Designing a minibinder against the flagellar protein FliS

The target is FliS from Planctomycetota, a member of a family of flagellin export chaperones.

Target sequence, which may be one domain of the protein: MSTNLNREYLEARVQTANSAQLHLMLLDGALRFGREAEKAVLRQDELAAHPALMRTLDIVEELLVGVKDQKTDLNAKLAKLYEFVYARLTSVYVNLDKQLMADALRVLEFQRETWRQACEKLTTEARDESAAAKPATKTAAPKPHLGGSPVTTPGLTLEA

Starting binder sequence: MSKEEKEVIEALKKNLEKLKELVEEIAESDDDDGDGEELAEVLEIQMEIIEELIKEIEKAGEK

Predicted structure:
Amino acid sequence: MSTNLNREYLEARVQTANSAQLHLMLLDGALRFGREAEKAVLRQDELAAHPALMRTLDIVEELLVGVKDQKTDLNAKLAKLYEFVYARLTSVYVNLDKQLMADALRVLEFQRETWRQACEKLTTEARDESAAAKPATKTAAPKPHLGGSPVTTPGLTLEA
Amino acid sequence: MSKEEKEVIEALKKNLEKLKELVEEIAESDDDDGDGEELAEVLEIQMEIIEELIKEIEKAGEK
């Protein structure tokens, strides 16, 4: 009986951590394309600004959809925050206003940092079980012909 | 409450204080530009979000 309650609790925590990480990834993407858009806006380069703004707007819309899925007080506040960003960026699309662009990015930067800090606790708890695997994951391919390459320290290898 | 939860809460409170200072600076500018008031209102909402996140972290740590 109590084993089933513990399993359900653990599953809910894992799902919450994944959703929080996805939210953070969307915020990172919005800032990346938003900063690209700001560079183009500062140059008044409409041809460069519009695609970057559209990417940013797409991501902010994804954030909005996600927080409107459940009607909580927190999600209602998050929706108002992302609606502000969306409205500012829509205006920038039309007029390339530098200040409106800066306002949108300032709000996104504060939100991303806020969410990152809150997610550190959740992410740390969810990843404690596989912490060694993540840092040891081979993201870069090892050299296929590594054999006795010159980088090997002969003295250390010999003593082993 | 764990040490890690206290560290996260302290970081969130520091960001909350930065937001309060920014909102006060906007209000003191005496700019009749409505864009500044809209930004200040959204930053206040962001402060409320931080306060709610802090409360949720504190509740999770009371086991």

The site on FliS is helical. Its nonpolar residues include Leu74, Leu78, Leu81, Phe84, Val107 and Phe110, alongside polar Gln111, Thr114 and Gln117 and charged Lys77, Arg88 and Lys121. The binder has two helices and 63 residues, so every higher residue number below belongs to the target.

Each candidate adds mutations to the parent sequence, the best design up to that point, and is compared with it. All structures and outcomes here are predictions from models, untested by experiment.

1. The predicted effect of N15Q+E52D+I57F on binding, judged against the starting design, is an improvement. Binder Asn15 hydrogen-bonds to target Gln117, whereas the longer Gln15 bonds to Thr114 and the backbone of Phe110 and Thr114, and lies against Glu113 and Thr114. Asp52 keeps the salt bridge to target Lys77 with less packing, and Phe57 reaches Ala118 as well as Lys121. No single mutation can be credited, and all three enter the parent sequence.

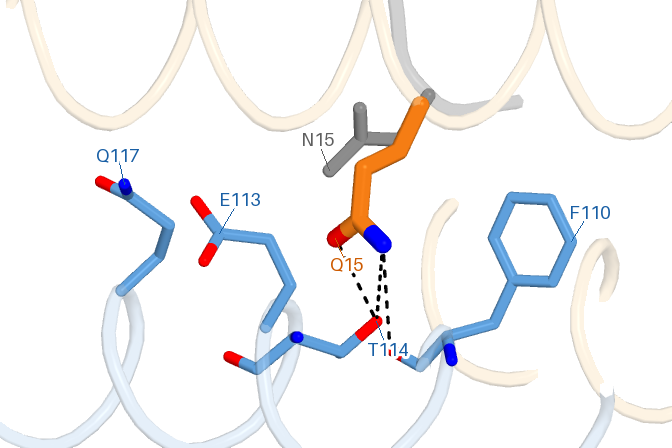
N15Q with target Phe110, Glu113, Thr114 and Gln117, the old side chain in gray, the new in orange and target residues in blue. Each close-up shows one of several predicted models, with close polar atoms joined by dashes; a bond that most other predictions lack is treated as absent in the text.

2. When it comes to V42A, modelled binding gets better. Binder Val42 touches target Phe84 and Val107, while Ala42 touches only Phe84. Binder Gln46 gains a hydrogen bond to the backbone of Gln111, although Glu48 loses a salt bridge to Lys77. The smaller side chain may let the second helix settle closer to FliS. The mutation is carried forward.

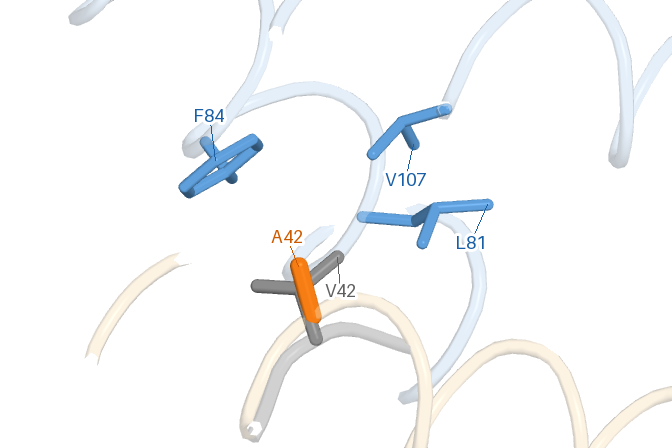
V42A with target Leu81, Phe84 and Val107.

3. The expected effect of E5T+L19A+D35P on affinity is detrimental. Binder Thr5 gains a hydrogen bond to target Lys121, and Pro35 keeps the backbone hydrogen bond to Arg88 while adding contact with Leu100. However, Ala19 hardly reaches the Phe110 ring on which leucine rests, and binder Gln15 stops packing against Thr114. Lost packing is a plausible cause, and the parent sequence stays.

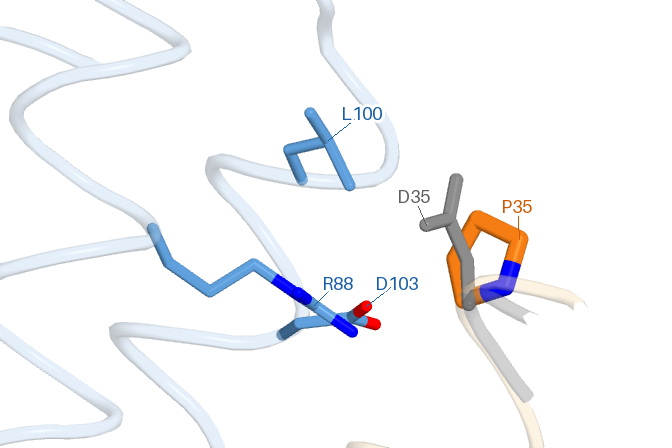
D35P with target Arg88, Leu100 and Asp103.

4. The computed effect of E5K+Q15H+D35K on binding is a large reduction. Binder Lys5 loses the contact that glutamate makes with target Lys121. His15 still hydrogen-bonds to Thr114 but lacks glutamine's bonds to the target backbone, and Lys35 brings a positive charge close to Arg88. Charge repulsion and lost hydrogen bonds probably both contribute. None of the mutations is kept.

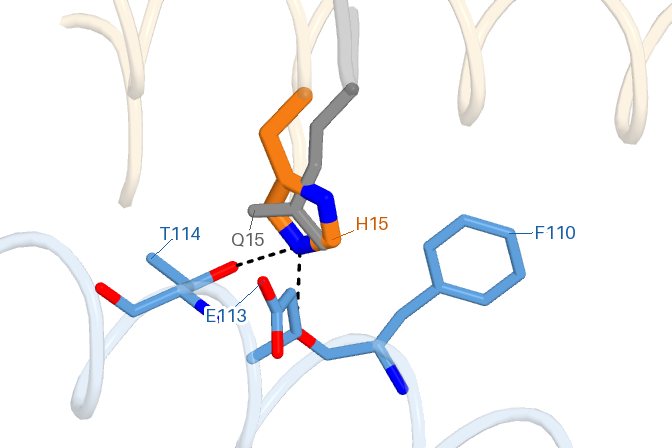
Q15H beside target Phe110, Glu113 and Thr114.

5. With I45T, predicted binding stays about where it is. Binder Thr45 lies against target Lys77, Lys80 and Leu81, just as isoleucine does. Both side chains are branched at the beta carbon, and a spot flanked by lysines seems to accept the smaller, more polar one. The parent sequence retains Ile45.

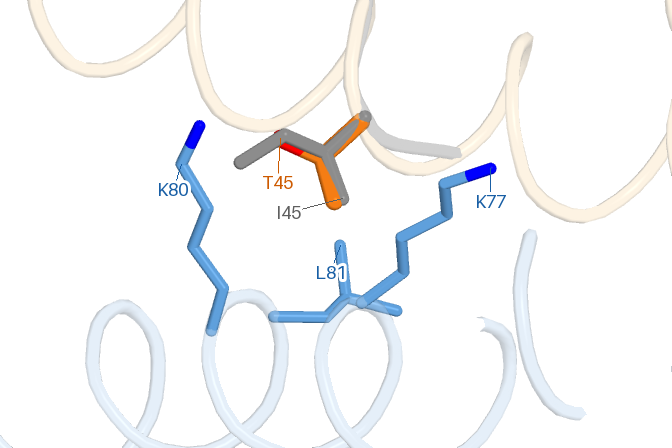
I45T with target Lys77, Lys80 and Leu81.

6. The effect of K18W+E38F+E48K on affinity is expected to be strongly detrimental. In the parent sequence, binder Lys18 touches target Phe110, Glu38 forms a salt bridge with Arg88, and Glu48 lies against Lys77. The candidate cannot be placed reliably on FliS, so its contacts are unknown. Removing acidic residues that face basic ones may be part of the cost. It is discarded.

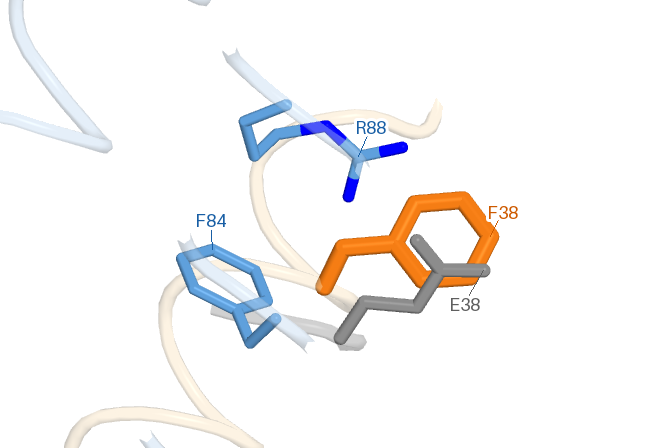
E38F with target Phe84 and Arg88.

7. Judged against the parent sequence, the modelled effect of A27R+A60M+K63Q on binding is an improvement. Binder Met60, late in the second helix, reaches target Glu125, where alanine has no lasting contact. Positions 27 and 63 have no stable partner on FliS before or after. The added packing may help, though indirect effects of the other mutations cannot be excluded. All three are carried forward.

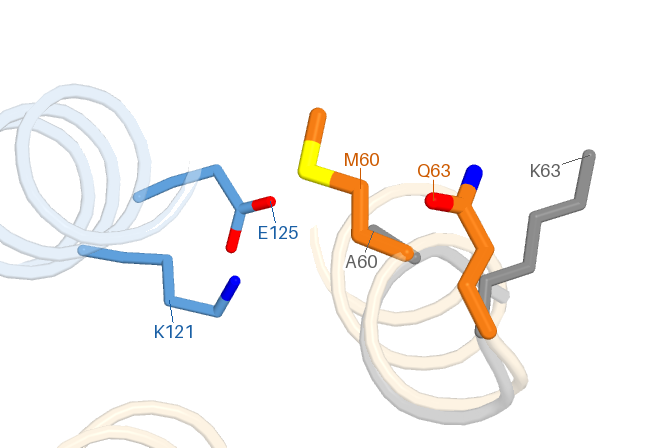
A60M and K63Q with target Lys121 and Glu125.

8. As for L22A+D35P+E56L, computed binding remains much the same. Binder Leu22 rests on target Arg106 and Phe110, while Ala22 only grazes Arg106. Pro35 preserves the backbone bond to Arg88 but here loses Leu100, and position 56 has no stable contact either way. This tolerance of proline suggests that the loss in candidate 3 owes more to L19A or E5T. The parent sequence is unchanged.

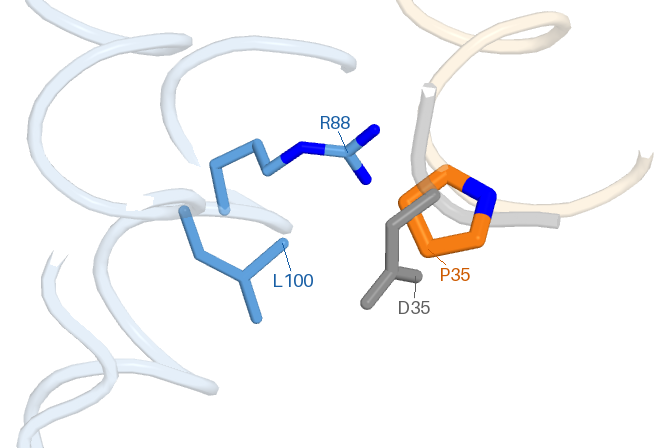
D35P beside target Arg88 and Leu100.

9. No appreciable effect on affinity is expected from I45T+E51K+F57I. Binder Thr45 keeps target Lys77 but loses Lys80 and Leu81, and Ile57 keeps Ala118 but loses Lys121. Position 51 stays out of the interface, while binder Met60 picks up Leu122. The lost contacts may be minor or may be offset by the new one. The mutations are not adopted.

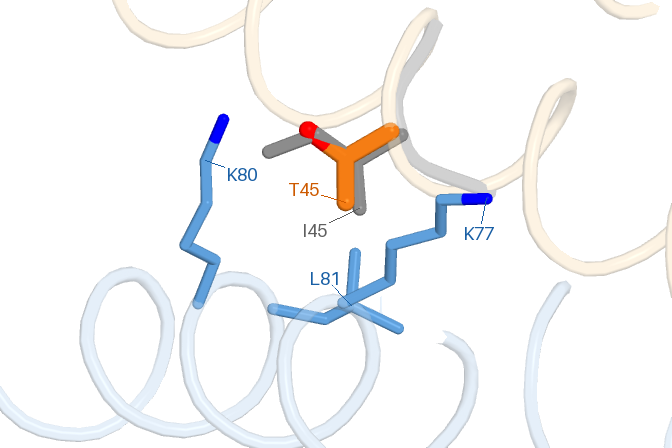
I45T shown with target Lys77, Lys80 and Leu81.

10. The predicted effect of L19I+D35Y+A42F on binding is a large reduction. Binder Ile19 and Tyr35 keep the partners of the residues they replace, and Phe42 touches target Lys80 in addition to Phe84. Meanwhile, binder Gln46 loses its hydrogen bonds and packing with Gln111, bonding to the Val107 backbone instead. Bulk at position 42 may displace the helix, which would fit the gain from V42A. The candidate is dropped.

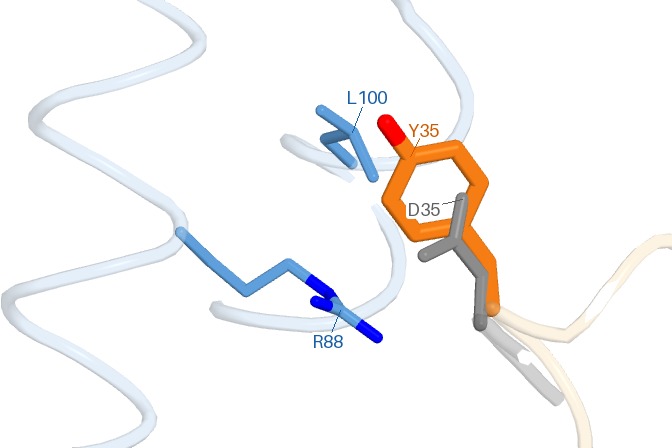
D35Y with target Arg88 and Leu100.

11. When it comes to V8A+Q15V+K18L, modelled binding gets far worse. Binder Val8 sits against target Gln117, Glu120 and Lys121, whereas Ala8 only brushes Gln117. Val15 still touches Phe110, but its side chain cannot make glutamine's hydrogen bonds. Position 18 is marginal before and after, so the losses at 8 and 15 are the likelier causes. The parent sequence stands.

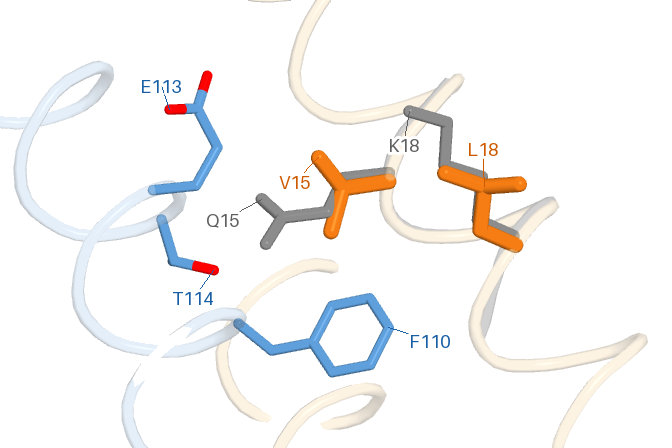
Q15V and K18L with target Phe110, Glu113 and Thr114.

12. Little effect on affinity is expected from E5Q+K18E+I49V. Binder Gln5 gives up a salt bridge with target Lys121 but also removes a negative charge near Glu125 and Asp128, changes that may cancel. Glu18, like lysine, scarcely meets Phe110. Val49 loses Leu81 yet still fits against Leu74, Lys77 and Leu78. Nothing is carried forward.

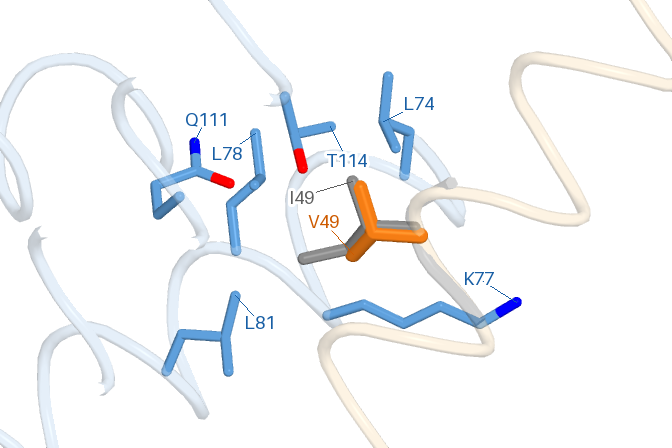
I49V with target Leu74, Lys77, Leu78, Leu81, Gln111 and Thr114.

13. The computed effect of E51K alone on binding is neutral. Neither glutamate nor lysine at binder position 51 makes a lasting contact with FliS, which probably explains why the charge can be reversed. The parent sequence keeps Glu51.

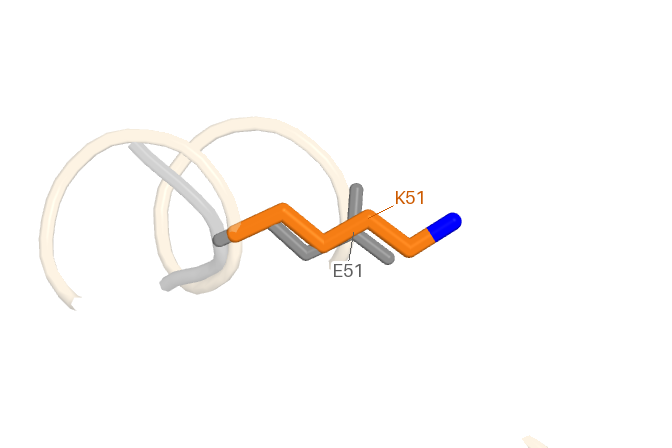
E51K, with no target residue near enough to be drawn.

14. With Q15M+A42Y+Q46K, predicted binding gets far worse, and no dependable bound arrangement emerges. In the parent sequence, binder Gln46 lies against target Leu81, Phe110 and Gln111 and hydrogen-bonds to Gln111 and Thr114, while Gln15 bonds to Phe110 and Thr114. The candidate replaces both glutamines and puts a large ring where Ala42 meets Phe84. Any of these could disrupt the fit, and none is kept.

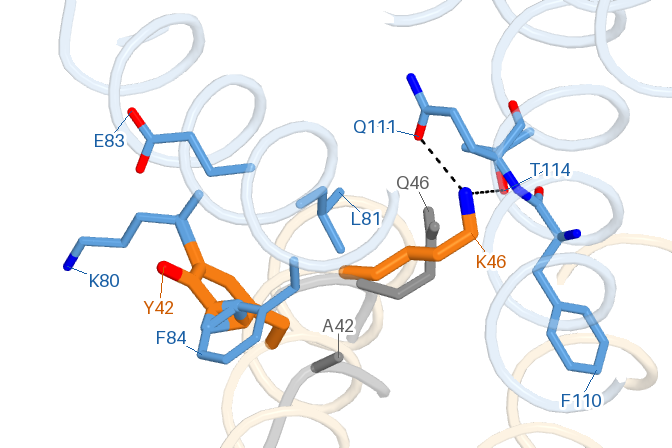
Q46K and A42Y with target residues including Leu81, Phe84, Phe110, Gln111 and Thr114.

15. The expected effect of A11T+Q46M+I49F on affinity is detrimental. Binder Thr11 touches target Gln117 as alanine does. Met46 preserves glutamine's packing and adds Val107, but makes none of its hydrogen bonds. Phe49 trades Leu81 for Thr114 and Trp115, while binder Gln15 loses its packing on Thr114. The missing bonds, crowding near Thr114 or both may be responsible. The candidate is set aside.

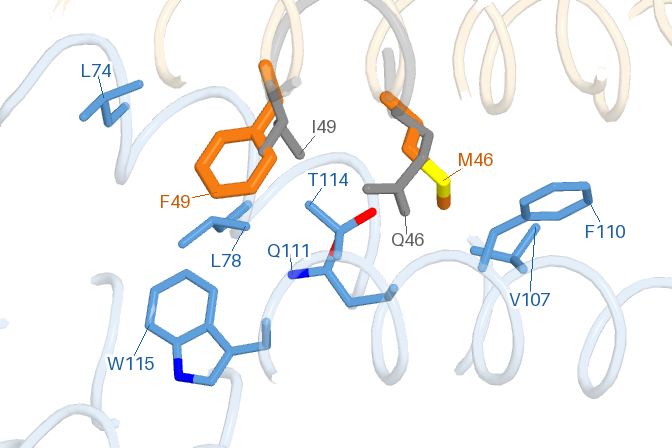
I49F and Q46M with target residues including Leu74, Leu78, Gln111, Thr114 and Trp115.

16. Judged against the parent sequence, the modelled effect of V8I on binding is neutral. Binder Ile8 meets target Gln117, Glu120 and Lys121, the same partners as valine, so the extra carbon appears to add little. Val8 stays.

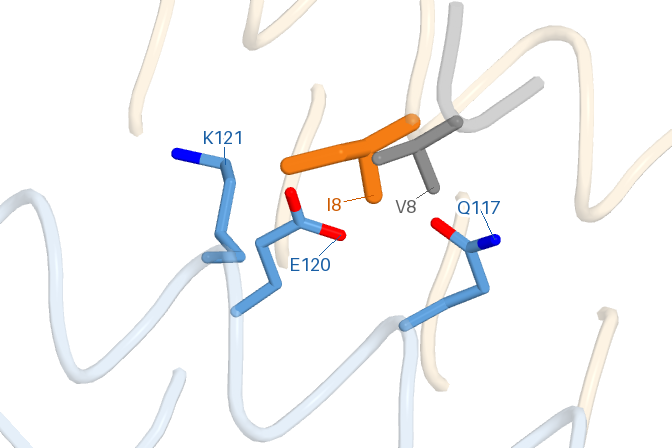
V8I with target Gln117, Glu120 and Lys121.

17. As for Q46R, computed binding gets far worse. Binder Gln46 hydrogen-bonds to target Gln111 and Thr114, and with arginine in its place the binder has no reliable position on FliS. This single mutation isolates the sensitivity of position 46. A longer, charged side chain probably cannot fit between Leu81 and Phe110 and satisfy the same polar partners. Gln46 is retained.

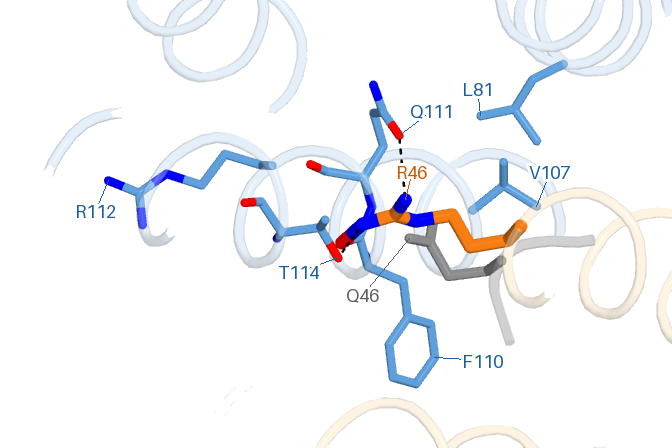
Q46R with target Leu81, Val107, Phe110, Gln111, Arg112 and Thr114.

The best design overall is candidate 7, which carries N15Q+A27R+V42A+E52D+I57F+A60M+K63Q relative to the start. It is predicted to bind far better than the starting design, and its interface is modelled with confidence.

Final binder sequence: MSKEEKEVIEALKKQLEKLKELVEEIRESDDDDGDGEELAEALEIQMEIIEDLIKEFEKMGEQ

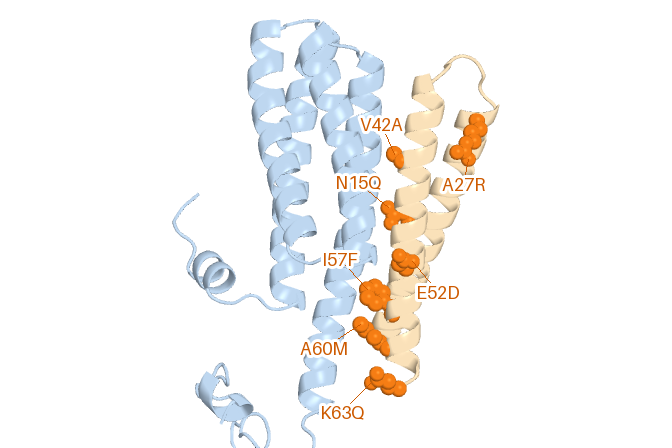
The final complex, with FliS in pale blue, the binder in pale orange and side chains that differ from the start as orange spheres.

The predictions favor a binder with glutamines at positions 15 and 46, one on each helix, hydrogen-bonding to the stretch of FliS formed by Phe110, Gln111 and Thr114. Every candidate that replaces either glutamine fares worse, although only Q46R tests such a change alone. They also favor a small side chain at binder position 42, facing target Phe84, where alanine outperforms valine.

Around this center, the favored design uses nonpolar packing: binder Leu19 and Leu43 on target Phe110, Val8 near Gln117, and a medium aliphatic residue at 49 against Leu74 and Leu78. Phe57 and Met60 extend the interface toward Ala118 and Glu125, though neither has a demonstrated benefit of its own. Acidic binder residues at 38 and 52 pair with target Arg88 and Lys77. Threonine at 45, lysine at 51 and isoleucine at 8 are each tolerated.

The predictions argue most directly against arginine at binder position 46. On the weaker evidence of combined mutations, they also discourage aromatic rings at 42 or 49, trimming 8 or 19 to alanine, and placing lysines opposite the target's Lys77, Arg88 and Lys121.